The target is a bacterial DUF6504 domain-containing protein.

Target sequence: MKEKKMIFAIVEVVTYDGGKKAERPLRFVYEGKTYLVAQVIDRWYEGHPVAGRPNYNYFKVLTTDGEIYILRYNQRYEVWSMLIKG

Starting minibinder: DDEEAEFEERFEEIIDFYRELFGDDVVDIEFELLSDGYVLTLKLDPDEPGWYVVFASDPRDRLQ

Computed backbone of the complex, before any changes:
Amino acid sequence: MKEKKMIFAIVEVVTYDGGKKAERPLRFVYEGKTYLVAQVIDRWYEGHPVAGRPNYNYFKVLTTDGEIYILRYNQRYEVWSMLIKG
Amino acid sequence: DDEEAEFEERFEEIIDFYRELFGDDVVDIEFELLSDGYVLTLKLDPDEPGWYVVFASDPRDRLQ
Repeated sequence: MKEKKMIFAIVEVVTYDGGKKAERPLRFVYEGKTYLVAQVIDRWYEGHPVAGRPNYNYFKVLTTDGEIYILRYNQRYEVWSMLIKG
Repeated sequence: DDEEAEFEERFEEIIDFYRELFGDDVVDIEFELLSDGYVLTLKLDPDEPGWYVVFASDPRDRLQ
């Protein structure tokens, strides 16, 4: 039995170092709306032992709107994405 | 202690995230305590050689 599929959408994230490195996100833009990060609730690293697969830094964030989002930084392509739950 | 309880809740939440991400494909989860964090290893198929390794602590968070 399958419950859900998870999709990650590319998002623009501003960090202290301009979004180029896996650093604490300050705000992000999705579908033209800007979300301000109030707190990073959790973070973790996802690696794969097979070379060539991307490694990710994950950030579970609370926005000032009171919503929780999961962002991840693809270290290989230097791209941020956000979990979209259907 | 409160720190250990917090790690266990965080551990459960990360497991739930990956079970939701991979669904029924997650057939085993291994836990390893390191000197500065935790490692979760997820096995997606008993015959599959691939693993996802999750490091659940980052000592740099303590320098903020």

All structures here are computed, and the binding outcomes are judged from those models, not measured.

## Variant 1: E20L/Y52N

E20, on the binder's first helix, rests against target M6, and Y52, on its third strand, against target H48. In silico, E20L/Y52N should lower affinity. The variant cannot be placed reliably on the target, so neither substitution can be singled out. The starting design remains the incumbent.

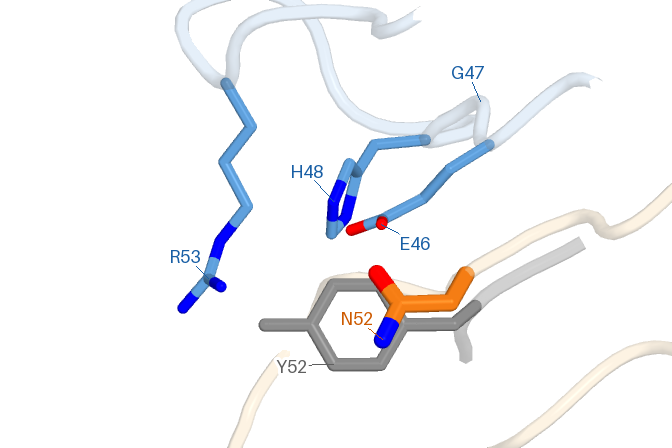
Y52N near target E46, G47, H48 and R53, with the old side chain gray, the new one orange and target residues blue. These views use one predicted model apiece and draw its polar contacts as dashes; the text goes by what most predictions agree on, which may be fewer bonds.

## Variant 2: V53T

V53, on the third strand, grazes target Y45, E46 and G47. Within the binder, V53T decreases predicted affinity. No dependable pose emerges. Threonine resembles valine in shape, so its hydroxyl may be unwelcome at a position that prefers hydrocarbon.

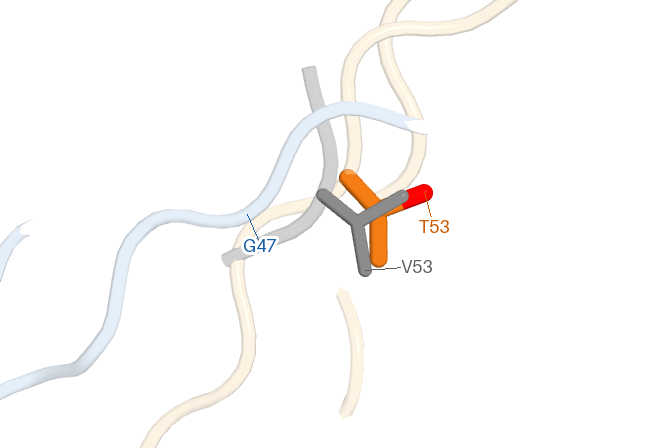
V53T beside target G47.

## Variant 3: R10A/E13V/L21M

On the first helix, R10 salt-bridges target D42 and hydrogen-bonds to the target R43 backbone, E13 pairs with target K60, and L21 meets target M6. Once R10A/E13V/L21M is in the sequence, affinity is expected to be lower. The pose is uncertain; removing the charges behind those salt bridges is a plausible cause.

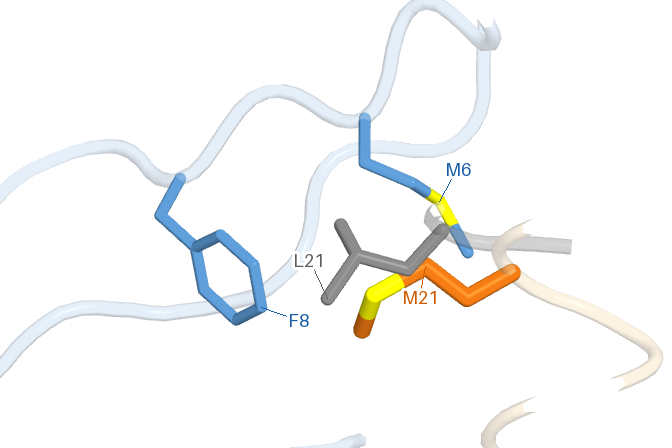
L21M near target M6 and F8.

## Variant 4: Y18I/Y52R/D61N

Helix residue Y18 lies against target W44 and E46 and hydrogen-bonds to both. Y52 touches target H48, and loop residue D61 salt-bridges target R43. Due to Y18I/Y52R/D61N, the modelled interaction is severely undermined. There is no trustworthy pose to inspect, though giving up aromatic rings and an ion pair together could explain it.

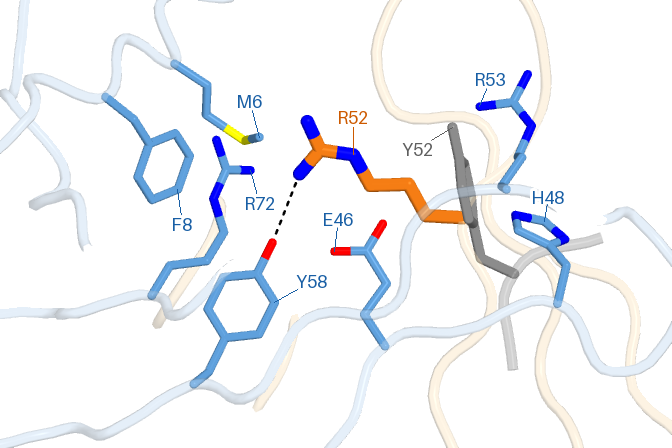
Y52R amid target residues including E46, H48, R53 and Y58.

## Variant 5: V53I

V53 makes only light contact with target Y45 through G47. In silico, V53I should leave affinity about the same. Isoleucine also brushes target W44, while binder D61 stops leaning on target R43. Read with V53T, this suggests that staying nonpolar matters more than size. The incumbent stays.

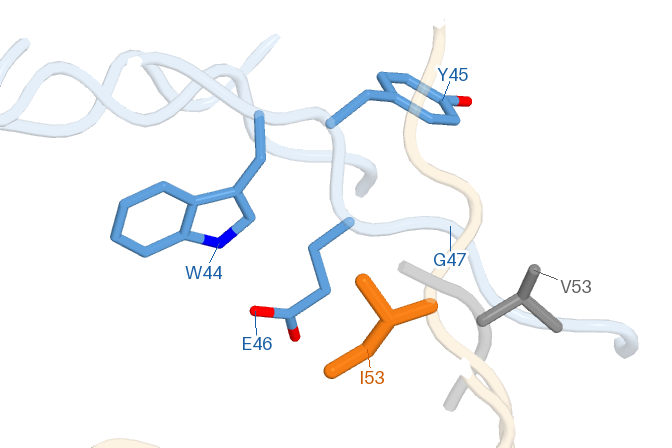
V53I alongside target W44, Y45, E46 and G47.

## Variant 6: F55P

F55, further along the strand, skims target W44 and Y45. The F55P change does not appreciably alter predicted affinity. Binder A56 gains a backbone hydrogen bond with target R43, but binder R10 loses its packing against target D42. These may cancel, and the proline is not kept.

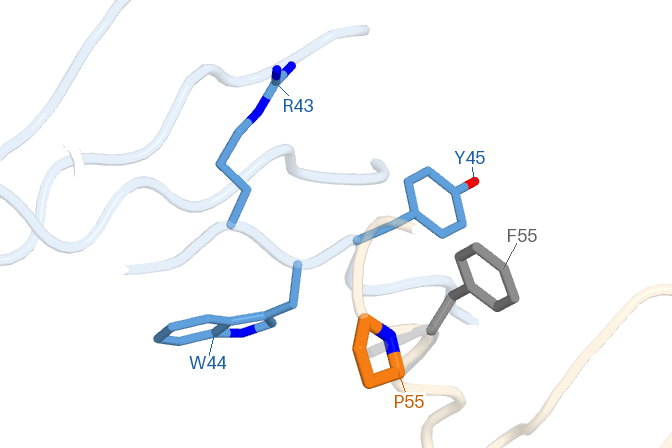
F55P beside target R43, W44 and Y45.

## Variant 7: W51V

W51, early in the third strand, only grazes target G47, H48 and P49. With W51V in the sequence, affinity is predicted to be higher. Valine settles against target E46 and H48, and binder P49 now meets target P49, although binder D61 loses its packing on target R43. The smaller, strand-favoring residue probably lets this end sit closer. This variant becomes the incumbent.

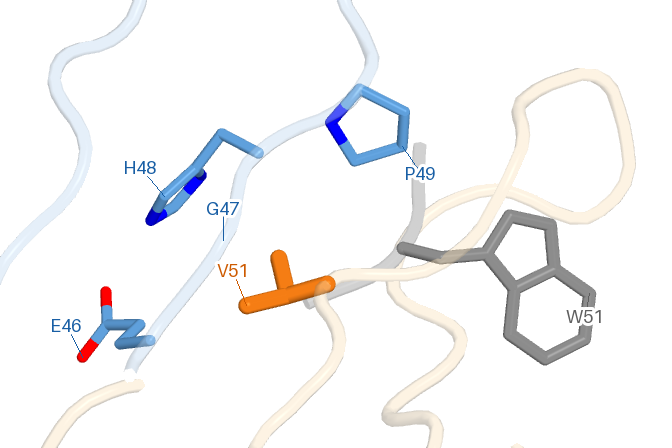
W51V near target E46, G47, H48 and P49.

## Variant 8: L21R/G50L/V54L

L21 touches target M6, loop residue G50 brushes target P49, and V54 lies against target Y45, backbone bonded to backbone. Due to L21R/G50L/V54L, the computed interaction is weakened. The pose shifts: R21 salt-bridges target E3 and E46 but approaches the like-charged target R72. L50 contacts target P49 while binder P49 lets go, and L54 keeps the backbone bond. The new ion pairs apparently cannot pay for the rearrangement.

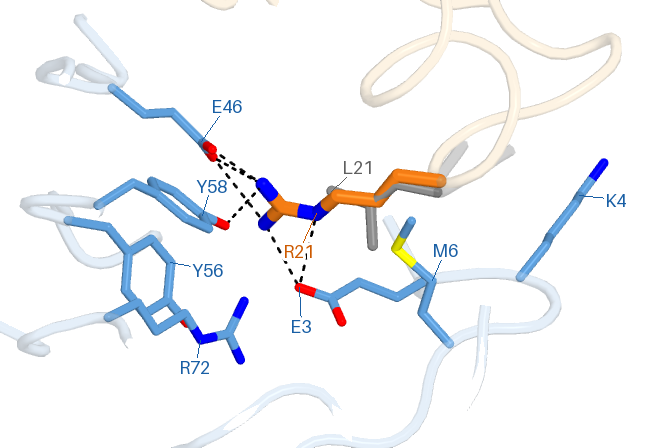
L21R near target residues including E3, M6, E46 and R72.

## Variant 9: F17G

F17 reaches from the helix into a hydrophobic patch of target M6, F8, W44, Y58 and I70. In silico, F17G should lower affinity sharply. The model no longer finds a convincing pose. Glycine would leave the patch uncovered and loosen the helix, so F17 is probably a central anchor.

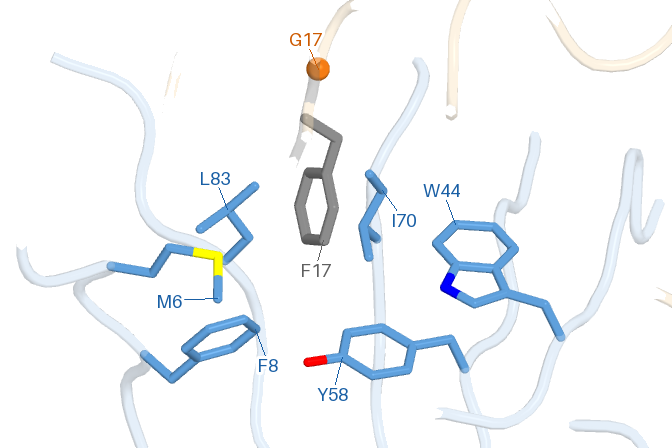
F17G facing target M6, F8, W44, Y58, I70 and L83.

## Variant 10: Y18H/Y52F

Y18 contacts target W44 and E46. In the incumbent, Y52 lies against target Y45, G47 and P49, with a backbone hydrogen bond to G47. The Y18H/Y52F change decreases predicted affinity. H18 keeps its hydrogen bonds but trades packing on target W44 for Y58, while F52 makes only glancing contacts and loses the backbone bond. Either loss could be responsible.

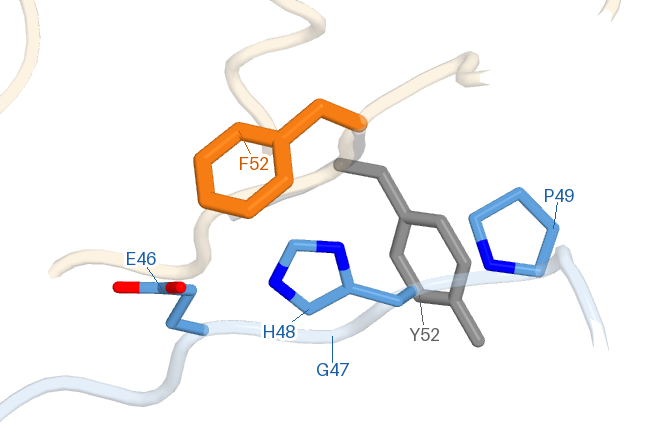
Y52F near target E46 through P49, with the old binder laid onto the new pose.

## Variant 11: Y18F

Y18 offers target W44 and E46 both a ring and hydrogen bonds. Once Y18F is in place, affinity is expected to be essentially unchanged. Phenylalanine loses the hydrogen bonds but still lies against both residues and adds target Y58. The ring seems more important than the hydroxyl. The incumbent keeps tyrosine.

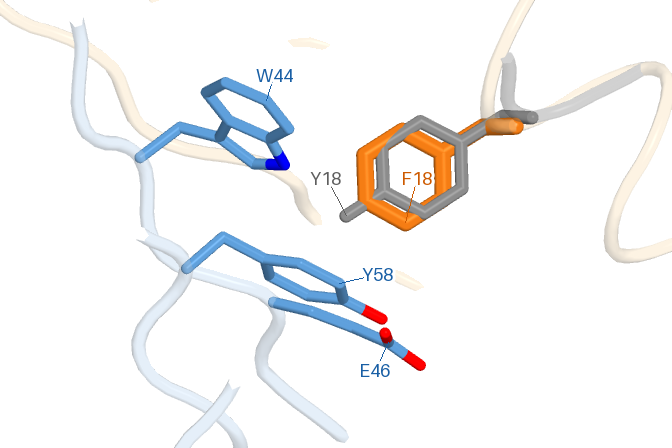
Y18F against target W44, E46 and Y58.

## Variant 12: Y52E/L63P

Y52 contacts target Y45, G47 and P49, whereas L63, in the binder's tail, has no consistent partner. Due to Y52E/L63P, the modelled interaction is reinforced. E52 retains just the backbone bond to target G47. P63 nestles against target W44 and Y45, and binder P59 gains a backbone bond to target R43. Proline may steady the tail, though neither substitution is isolated. Both enter the incumbent.

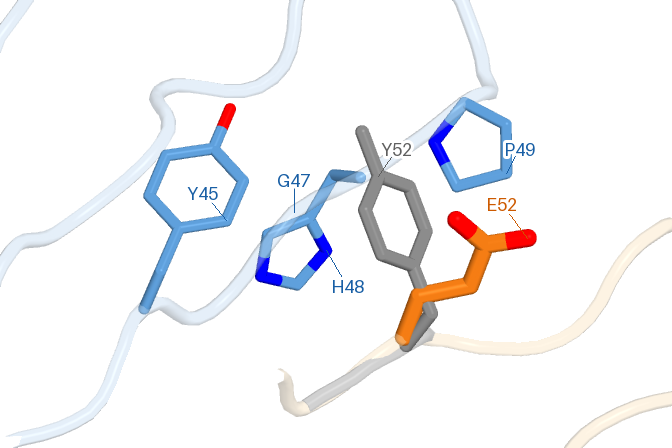
Y52E near target Y45, G47, H48 and P49.

## Variant 13: E30L/F55W/D61L

E30, on the first strand, has no regular target contact; F55 now rests on target W44, and D61 brushes target R43. In silico, E30L/F55W/D61L should reduce affinity greatly. The pose becomes unreliable. Tryptophan might crowd the interface, but there are no contacts to confirm it.

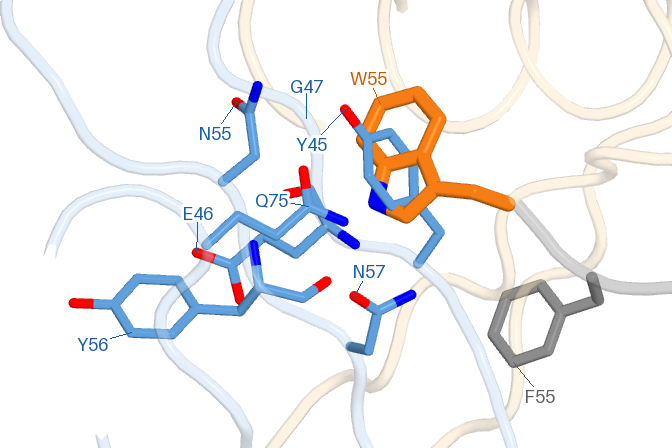
F55W near target residues including Y45, E46 and G47, with the variant laid onto the earlier design's pose.

## Variant 14: E13R/E20T/R60Y

E13 salt-bridges target K60, E20 touches target M6, and loop residue R60 skims target V40 and R43. The E13R/E20T/R60Y change lowers predicted affinity. T20 keeps its contact and Y60 remains peripheral, but R13 puts a positive charge beside target K60, and binder P59 loses its backbone bond. The charge reversal is the likeliest suspect.

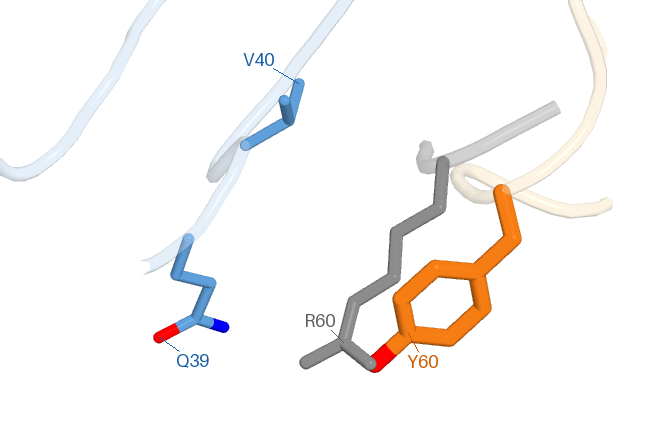
R60Y near target Q39 and V40.

## Variant 15: E20D/P49A

E20 lies against target M6, and binder P49 against target P49. With E20D/P49A in the sequence, affinity is expected to fall. D20 gains a salt bridge to target K4, but A49 hardly reaches its partner, and binder P59, R62 and P63 lose contacts with target R43 or W44. Slackening at both ends of the strand may outweigh the new bridge.

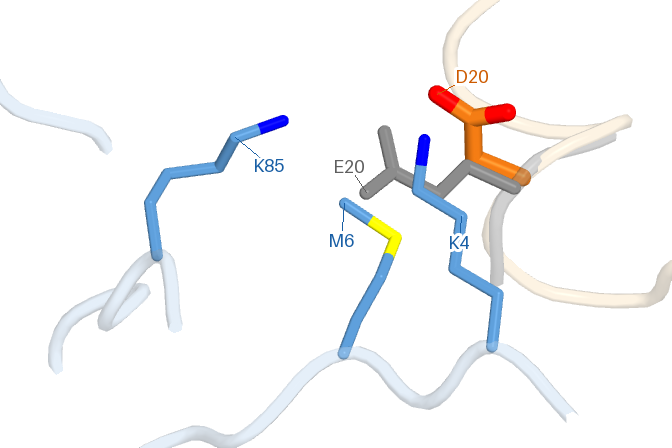
E20D near target K4, M6 and K85.

## Variant 16: F22L/E52T/R62L

Helix residue F22 grazes target E46, E52 bonds to the target G47 backbone, and tail residue R62 leans on target R43. Due to F22L/E52T/R62L, the computed interaction is undermined. T52 preserves the backbone bond, but L22 loses touch and L62 only skims target R43 and W44. Binder P59 and P63 also shed contacts, suggesting a looser tail.

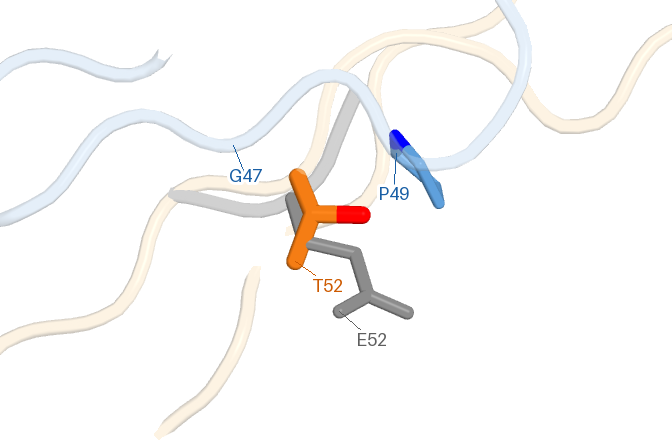
E52T beside target G47 and P49.

## Variant 17: R62K/P63Q

R62 rests on target R43, and P63 on target W44 and Y45. In silico, R62K/P63Q should lower affinity. K62 finds no stable partner, Q63 merely brushes target Q75, and binder P59 releases target D42 and R43. Keeping the charge at 62 is not enough here; the tail probably depends on arginine's shape, proline's rigidity or both.

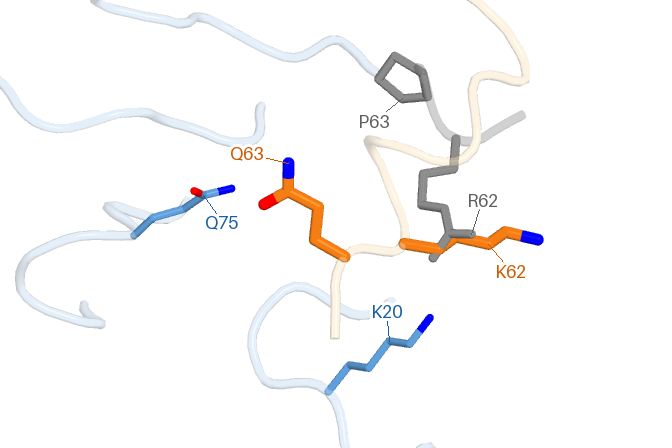
R62K/P63Q near target K20 and Q75, with the old binder laid onto the new pose.

## Variant 18: I14K/D16A/D61A

On the helix, I14 contacts target W44 and D16 has no lasting partner; D61 grazes target R43. The I14K/D16A/D61A change increases predicted affinity. K14 still lies against target W44 and adds a salt bridge to target D42, while the alanines add no contacts. Binder E13 moves near the like-charged target D42, and binder V51 leaves target E46. Lysine's hydrocarbon stem and charged tip plausibly explain the gain, though it is not tested alone. All three substitutions are kept.

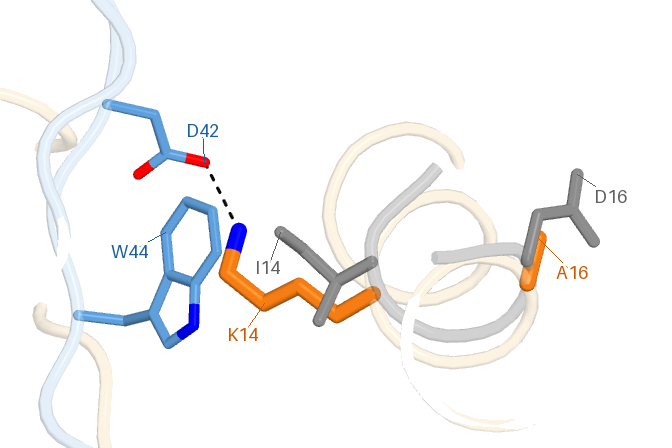
I14K/D16A, with target D42 and W44.

## What the predictions favor

The best design is variant 18, which carries I14K/D16A/W51V/Y52E/D61A/L63P and is predicted to bind far better than the start, with a confidently modelled interface.

Final sequence: DDEEAEFEERFEEKIAFYRELFGDDVVDIEFELLSDGYVLTLKLDPDEPGVEVVFASDPRARPQ

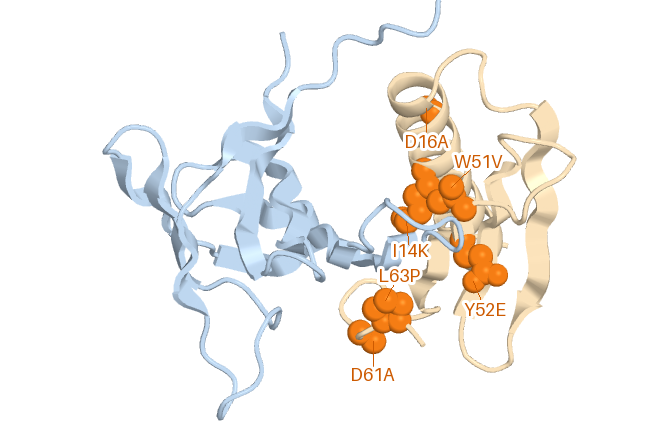
The whole final complex, with the target pale blue, the binder pale orange and side chains that differ from the start as orange spheres.

The predictions favor a helix covering the hydrophobic surface around target W44. Binder F17 is the best-supported anchor, position 18 accepts tyrosine or phenylalanine, and E20 and L21 cover target M6. Charges should complement the rim, with binder R10 and K14 facing target D42 and binder E13 facing target K60.

Alongside, the models favor a strand whose backbone pairs with target G47 and Y45 through binder positions 52 and 54, with compact valine at 51 and a nonpolar residue at 53. Binder P49 meets the target's own P49, while binder P59, R62 and P63 hold the tail around target R43 through Y45, with R62 also salt-bridging target E23.

The clearest things to avoid are glycine at 17 and threonine at 53. On the weaker evidence of combined substitutions, the predictions also disfavor a positive charge facing target K60, tryptophan at 55, and replacing binder P49, R62 or P63.